Researcher: What surface does this 92-residue minibinder cover on its target, an NYN domain-containing protein?

The target is: MNRTAILVDGAFFLARYRKVYGERDAGDARAVAKTLFGMALEHLKAVDRPREQLYRIYFYDCPPLEKSLVKPISGDSVDFGRTGAAAFRRELHDQLRRQRKMALRLGRLAERGEWQLKRSAYQQLREGSLRWDDLRDEHFEPDMRQTQVDMKIGIDIAALTYKKLVDQIILVAGDADFIPAAKLARYEGIDFILDPMWQGIAPDLHEHIDGLQSVCPRPF

The starting binder is: GDDDLDDEDENEGYDDDVRDIRSLVRDINHIYRHGRDHGSADLLRLALKFARELMRDIEDYLRETDDEGNKREARRLYRFLERIERRILRLL

Backbone model:
């Protein structure tokens, strides 16, 4: 079947969005969702396929942190569920759920503890540029782990392949975690295209993809 | 057989995390079976990687969850993944 699946690593896309499209719209979930769908259509144009050959767009992300915590130094409360970041992410996911041919694929937010030092703060303490007496709340981050996102990307690539649902996969991502699944797809005759949104890629990725294609505006 | 999962109707009453885990286990099992049936070490290694990752995620889920029904199902899915892991290791 001559159809294209477009798989989007959500965290990667949102980070690149700021660099490519600027900060103004990066907090507007409706604008971001519209840009995502527009990017998918540009990918179809770039491979000379009509919109009817779009199988599905998959967006892989995690739900936002909803927990209330007491800040480690000040003792002030923070309700992460009431943050602008959480509201943005919830609205984005709602917009995507309403979009035809869009599949929202959510990983899980595994909450490990309350707070941990940011790596940068740890390095500053070690170097002596930050003292223990100088620690502030901003030197800490919630102790949580996003899980299942990369696994779901890989599993979905494999499933699309062995079920023969598409003959082309376009992956919007920037790292190598998908290489084994991409090798499977290509071995089975699937055209595998990477869109790193103009970010540089590791040299070993080139040998595992059939194309490198960034359709968003180049940030320089 | 011993690599089957239950009917989809048995997903009623479980939370979304257990439903997702169940779906992932089913997909991992399909990758494993395809690798086994075609003698593909690459597919077997892929299924093994995913099985181990999902087992770690289930361990996290079990620490966070209070509902005994959901925990029981998650443990059953964990044991299913352990069987897949053992079978893959015998083939590699």
């Amino acid at each position: 079947m001559n159809r294209t699946a477009i798989l989007v690593d959500g965290a990667f896309f949102l980070a690149r969005y700021r660099k490519v499209y600027g900060e103004r719209d990066a907090g507007d979930a409706r604008a971001v969702a519209k840009t995502l769908f527009g990017m998918a259509l540009e990918h179809l144009k770039a491979v000379d396929r009509p919109r009817e050959q779009l199988y599905r767009i998959y967006f892989y992300d995690c739900p936002p942190l909803e927990k209330s915590l007491v800040k480690p130094i000040s003792g002030d409360s923070v309700d992460f569920g009431r943050t602008g970041a959480a509201a943005f992410r919830r609205e984005l996911h709602d917009q995507l759920r309403r979009q035809r041919k869009m599949a929202l694929r959510l990983g899980r937010l595994a909450e490990r503890g309350e707070w941990q030092l940011k790596r940068s703060a740890y390095q500053q303490l070690r170097e002596g540029s930050l003292r223990w007496d100088d620690l502030r709340d901003e030197h800490f981050e919630p102790d949580m782990r996003q899980t299942q996102v990369d696994m779901k990307i890989g599993i979905d690539i494999a499933a699309l392949t062995y079920k023969k649902l598409v003959d082309q996969i376009i992956l919007v991502a920037g790292d190598a975690d998908f290489i084994p699944a991409a090798k499977l797809a290509r071995y089975e005759g699937i055209d595998f295209i990477l869109d790193p949104m103009w970010q540089g890629i590791a040299p070993d990725l080139h040998e595992h993809i059939d194309g490198l294609q960034s359709v968003c505006p180049r940030p320089f | 057989g011993d690599d089957d999962l239950d009917d989809e109707d048995e997903n009623e009453g479980y939370d979304d995390d257990v439903r997702d885990i169940r779906s992932l286990v089913r997909d991992i099992n399909h990758i494993y079976r395809h690798g086994r049936d075609h003698g593909s070490a690459d597919l077997l290694r892929l299924a093994l990687k995913f099985a181990r990752e999902l087992m770690r995620d289930i361990e996290d889920y079990l620490r966070e969850t209070d509902d005994e029904g959901n925990k029981r199902e998650a443990r059953r899915l964990y044991r299913f993944l352990e069987r897949i892991e053992r079978r893959i290791l015998r083939l590699l």

Modeller: Its first two helices cover a largely nonpolar patch around target M151, I155, A158 and L184, bordered by charged residues such as R108 and K152. All structures and binding effects here are computed, not measured. Each candidate edits the parent sequence, meaning the best binder so far.

Researcher: Binder D27 rests against target I155, while F80 has no steady contact. Does D27G with F80R make the binder stickier?

Modeller: Yes, it is predicted to be stickier, and both edits enter the parent sequence. G27 only grazes I155, binder L24 now meets that residue, and binder D42 forms a salt bridge with target K183. Removing a charge from a nonpolar surface may help, though neither edit is isolated.

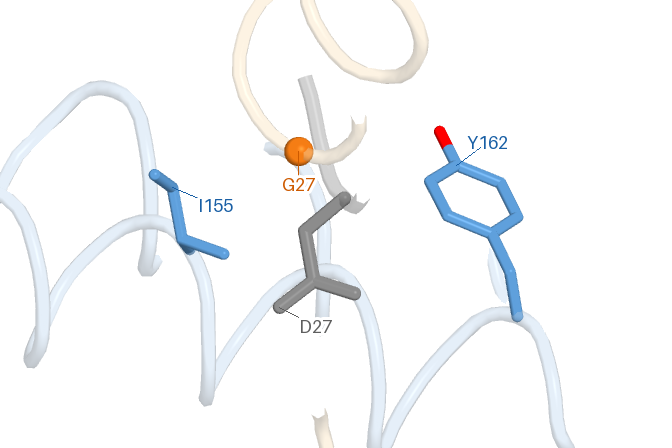
D27G near target I155 and Y162, with the old side chain gray, the new orange and target residues blue. In every panel, a dashed line is a polar contact in that particular model; only those that persist from model to model count as bonds in the text.

Researcher: Binder K49 pairs with target D177, D57 hydrogen-bonds to target T147 and Q148, and D6 has no lasting contact. Would D6L, K49Q and D57E strengthen the grip?

Modeller: No, the modelled grip is much weaker. E57 keeps the hydrogen bonds, but Q49 loses the salt bridge, and binder D20 loses its bridge to target K152. Those losses may contribute, but the edits cannot be separated.

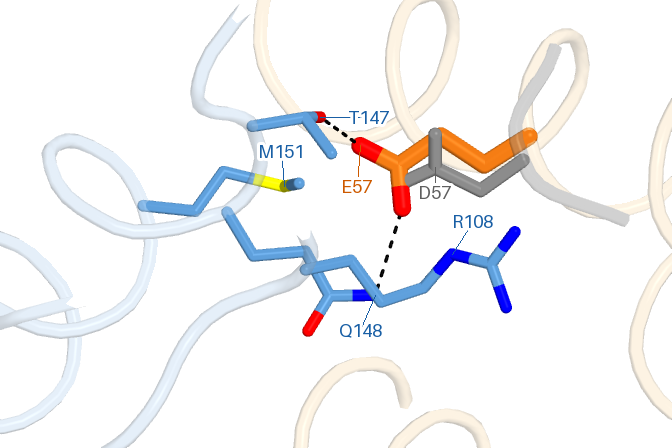
D57E beside target R108, T147, Q148 and M151.

Researcher: Binder H38 hydrogen-bonds to target Y187, F50 covers target D150, M151 and G154, and E53 brushes M151. Tell me what H38F, F50V and E53S do to affinity.

Modeller: They lower predicted affinity sharply. F38 lets go of Y187, V50 touches target M151 and I155, and S53 meets M151. The missing hydrogen bond and altered central packing are both plausible causes.

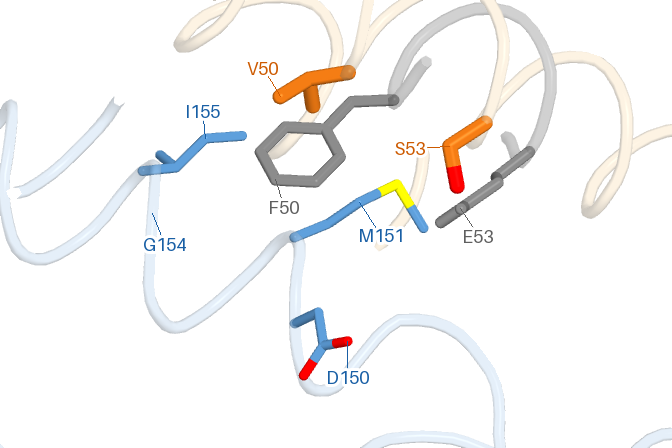
F50V and E53S with target D150, M151, G154 and I155.

Researcher: Binder D42 touches target P180 and pairs with K183, while K49 pairs with target D177. True or false: D42M with K49H binds less tightly than the parent sequence.

Modeller: True, it is predicted to bind far less tightly. M42 lies against P180 and K183, but both salt bridges disappear. Nonpolar contact seems a poor substitute for charge pairing at this edge.

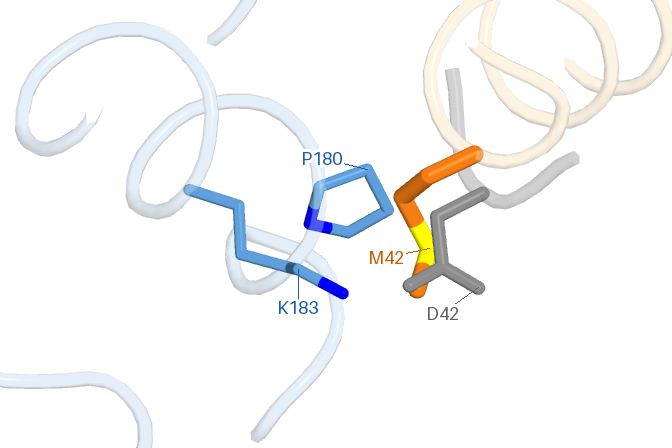
D42M beside target P180 and K183.

Researcher: Binder H34 hydrogen-bonds to target Y162, L46 touches target P180, and F50 covers the target's M151 patch. How does a candidate with H34W, L46I and F50H compare with the parent sequence?

Modeller: It probably underperforms by a wide margin. No reliable bound arrangement is predicted, so there are no new contacts to explain why.

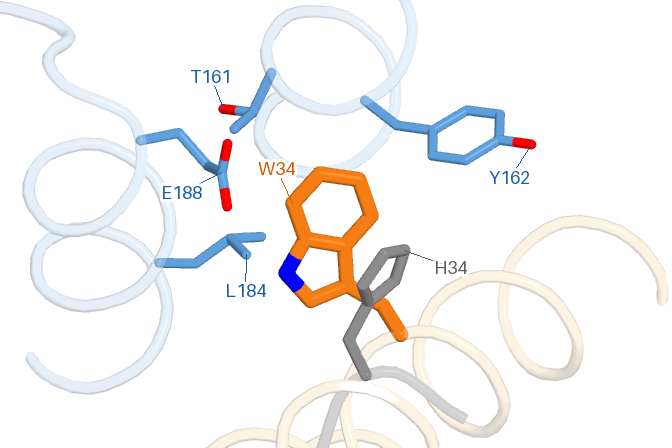
H34W with target T161, Y162, L184 and E188.

Researcher: Binder G27 and E53 skim target I155 and M151 respectively, and L5 has no steady partner. Evaluate L5I, G27V and E53Y: better binder, worse or equivalent?

Modeller: A much worse binder in the prediction, with no dependable placement. Larger side chains at 27 and 53 might crowd the interface, but that is conjecture.

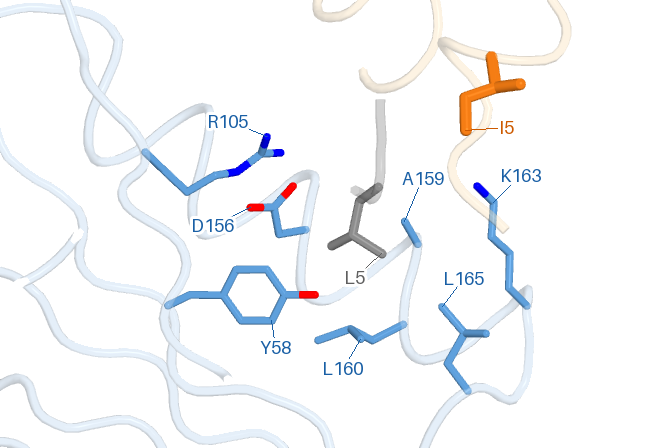
L5I laid onto the earlier design's pose, near target Y58, D156 and L160.

Researcher: Binder L43 touches target L184, and L5 has no regular contact. Does L5E with L43M make the binder stickier?

Modeller: No, it is computed to be about equally sticky. M43 keeps L184 and adds target P180, while E5 finds no partner. Methionine seems to do much the same nonpolar job as leucine.

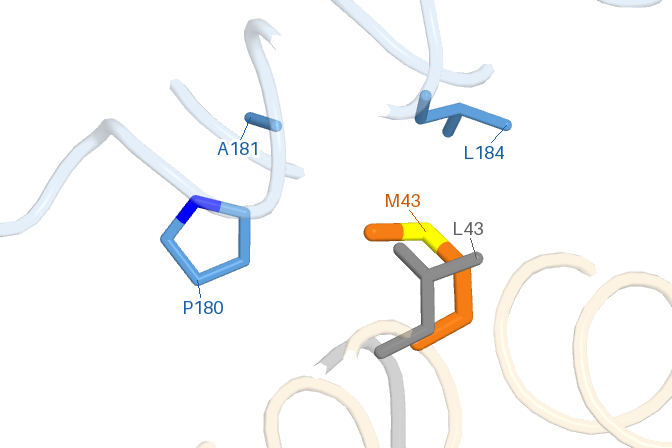
L43M beside target P180, A181 and L184.

Researcher: Binder L54 sits against target M151, while D2 holds no contact. Would D2E with L54F strengthen the grip?

Modeller: No, the predicted grip weakens greatly. F54 still touches M151, but binder L24 loses it, and binder D20 loses its bridge to target K152. The larger ring may disturb its neighbours, although its effect is not isolated.

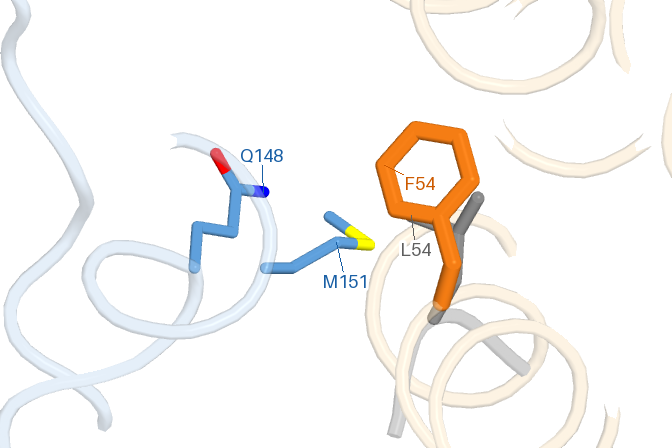
L54F beside target Q148 and M151.

Researcher: D4, in the binder's N-terminal loop, has no stable contact. Tell me what D4L does to affinity.

Modeller: It leaves predicted affinity about unchanged. L4 settles against target A159, L160 and L165, with a backbone hydrogen bond to K163. The cost of ordering a flexible loop may offset those contacts.

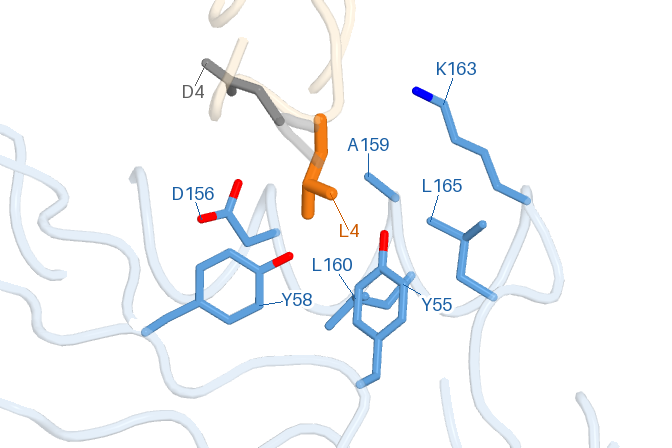
D4L with target A159, L160, K163 and L165.

Researcher: Neither binder L5 nor L89, in the third helix, steadily touches the target. True or false: L5R with L89E binds less tightly than the parent sequence.

Modeller: False; modelled binding is roughly equal. Neither new residue engages the target. Binder K49 loses its bridge to target D177, suggesting that this pair is dispensable by itself.

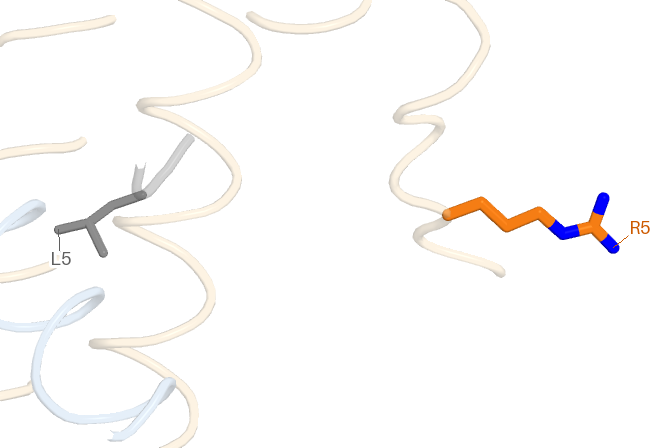
L5R, with the old binder laid onto the new pose and no target residue close enough to draw.

Researcher: Binder L24 touches target Q148, M151, K152 and I155, and F50 covers the adjoining patch. Binder R56 sits near the like charges of target R112 and R145. Evaluate L24V, F50I and R56E against the parent sequence.

Modeller: This candidate is expected to underperform badly. V24 keeps only M151 and I155, I50 touches only M151, and E56 has no steady partner. Reduced packing may outweigh any relief from repulsion.

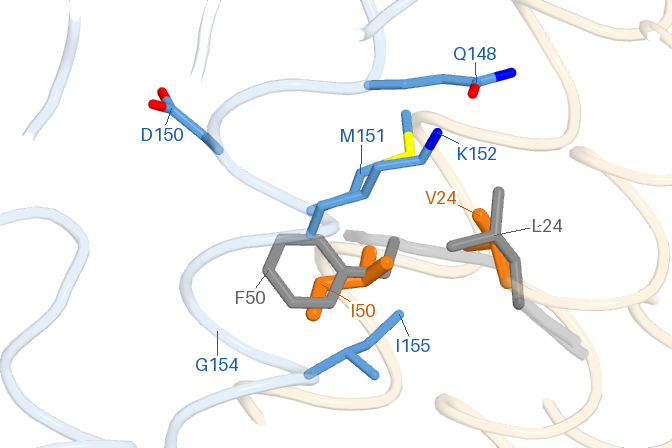
L24V and F50I with target Q148, M151, K152 and I155.

Researcher: Binder L24 and F50 both contact target M151. Is L24V with F50V better, worse or equivalent?

Modeller: Far worse, by prediction, and its position on the target is uncertain. Shortening both side chains together may leave the central patch poorly covered.

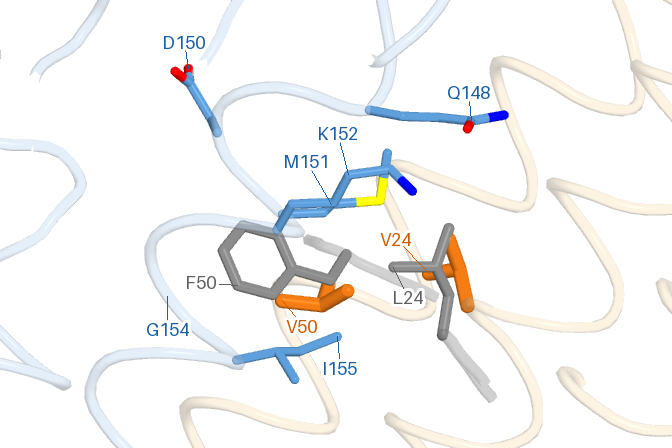
L24V and F50V with target M151, K152, G154 and I155.

Researcher: Binder L43, in the second helix, leans on target L184. Does L43W make the binder stickier?

Modeller: Yes, it is predicted to be stickier, and W43 joins the parent sequence. It keeps L184 and reaches target A158, T161 and Y162. The broad indole ring probably fills space that leucine and methionine leave open. The gain comes despite binder H38 losing its packing against target Y187, and K49 its salt bridge.

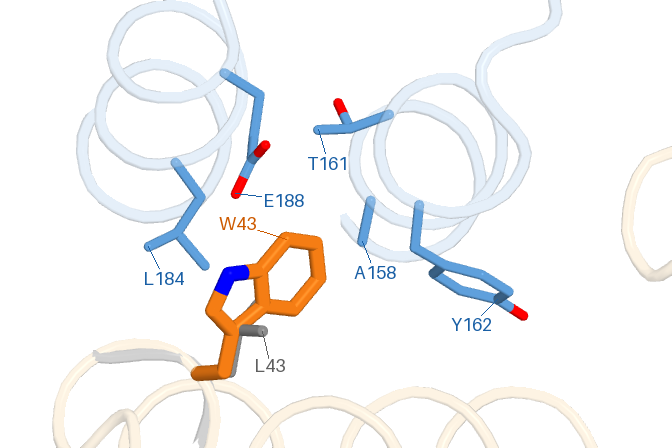
L43W near target A158, T161, Y162 and L184, with the old binder laid onto the new pose.

Researcher: Binder I28 touches target I155, and F50 now covers target M151, G154 and I155. Would I28L with F50Q strengthen the grip?

Modeller: No, it weakens the modelled grip. L28 only brushes I155, and Q50 keeps M151 and I155 but loses G154. Looser packing at 28 or a long polar side chain against nonpolar residues could be responsible.

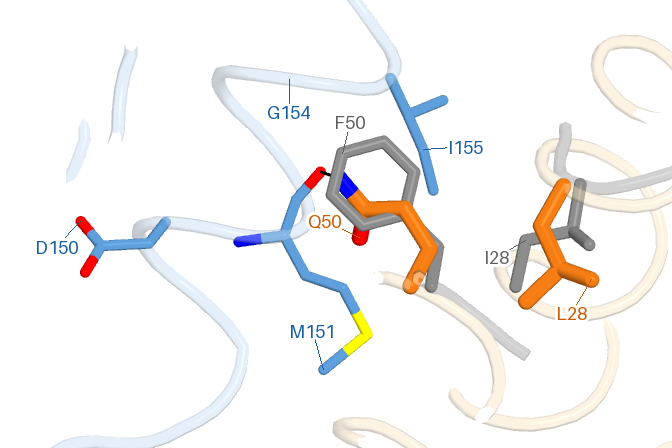
F50Q and I28L with target D150, M151, G154 and I155.

Researcher: Binder L24 lies against target Q148, M151 and K152. Tell me what L24Q does to affinity.

Modeller: Computed affinity stays about the same. Q24 retains only K152, and binder D57 loses its polar links to target R108 and Q148. The contacts do not explain why this costs so little.

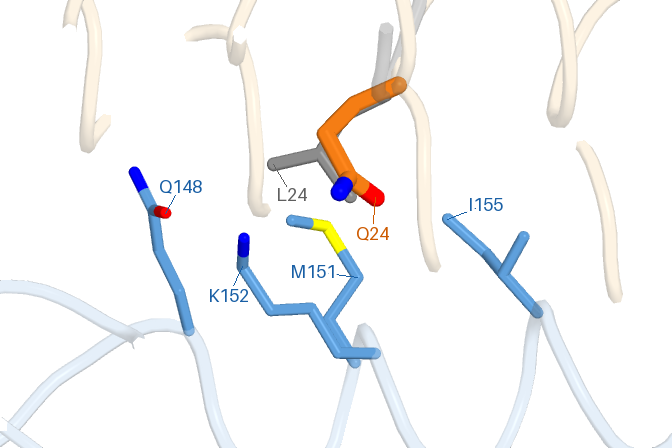
L24Q beside target Q148, M151, K152 and I155.

Researcher: Binder F50 covers target M151, G154 and I155, while D7 and N70 lack steady contacts. True or false: a candidate with D7E, F50T and N70D binds less tightly than the parent sequence.

Modeller: False; it is predicted to bind more tightly, and all three edits carry forward. T50 keeps M151 and I155, while E7 and D70 remain unengaged. In the binder's loop, D6, D9 and Y14 gain contacts with target R56, R105 and P63 respectively, the first two being salt bridges. Compact threonine may suffice once W43 is present, and the loop may add grip, but no single edit can take the credit.

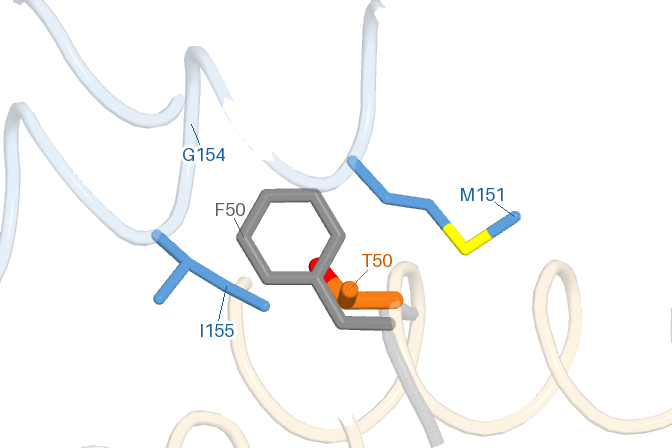
F50T beside target M151, G154 and I155.

Researcher: Binder Y14 nestles among target P63, P64, R90, H93 and L106, hydrogen-bonding to H93. Binder D20 skims target L106, Q148 and K152, and L46 touches target A181 and L184. How do Y14L, D20W and L46N compare with the parent sequence?

Modeller: They probably underperform it severely, and the prediction gives no trustworthy placement. A polar asparagine facing nonpolar residues or a bulky tryptophan at 20 could interfere, but the cause is unresolved.

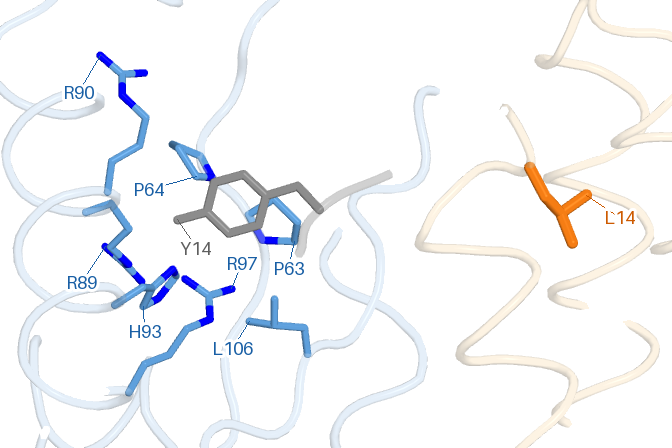
Y14L laid onto the earlier design's pose, near target P63, P64, H93 and L106.

Researcher: Binder Y14 occupies that same site, and E53 touches target M151. Evaluate Y14P with E53K: better, worse or equivalent?

Modeller: Equivalent, as modelled. P14 keeps only target P63, while K53 retains M151 and forms a salt bridge with target D150. That bridge may offset the lost tyrosine contacts, or those contacts may matter little.

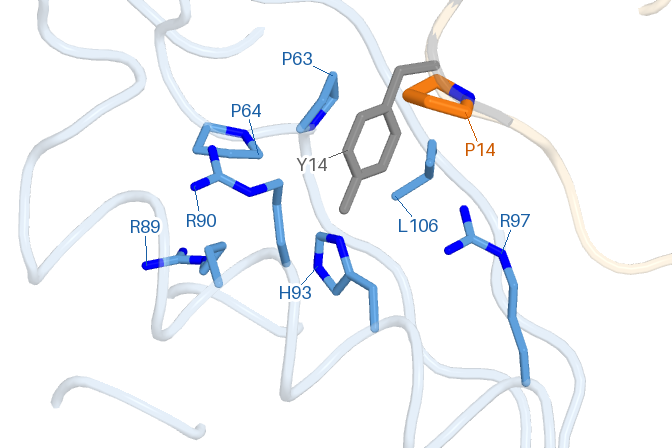
Y14P with target P63, P64, R90, H93 and L106.

Researcher: Which design is best overall?

Modeller: The one carrying D7E, D27G, L43W, F50T, N70D and F80R. It is predicted to bind far better than the start, with a confidently modelled interface.

Its sequence is: GDDDLDEEDENEGYDDDVRDIRSLVRGINHIYRHGRDHGSADWLRLALKTARELMRDIEDYLRETDDEGDKREARRLYRRLERIERRILRLL

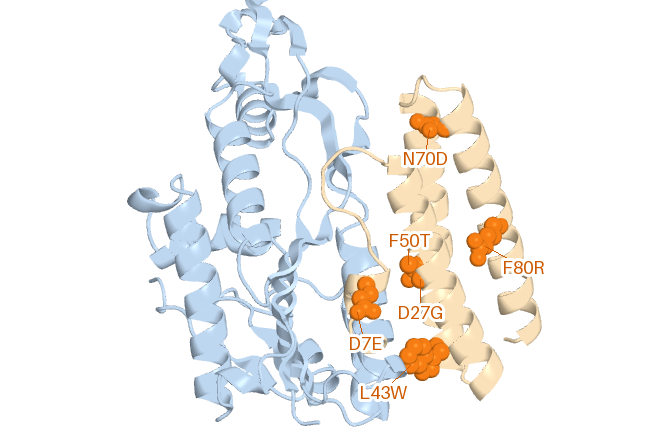
The final complex, with the target pale blue, the binder pale orange and side chains that differ from the start as orange spheres.

Researcher: What does this target want from a binder?

Modeller: The predictions favor a large aromatic at binder position 43, reaching target A158, T161, Y162 and L184. L43W is the only improvement traced to a single edit. They also favor mostly nonpolar cover from target M151 and I155 across to L184, supplied by binder I31, L46, T50 and L54, with glycine at 27. Position 50 seems to depend on context: threonine appears in an improved candidate, whereas valine, isoleucine, histidine and glutamine appear in poorer ones, always alongside other edits.

Around that centre, the favored design sets acidic residues against target bases: D42 against K183, D57 and E64 against R108, and the N-terminal loop against R56, R105 and K163. Binder position 24 tolerates glutamine, and extra loop contacts do not necessarily improve predicted binding.

On the weaker evidence of combined edits, the predictions argue against enlarging binder positions 27 or 54, shortening 24 and 50 together, making 46 polar, or removing the charges at 42 and 49 together.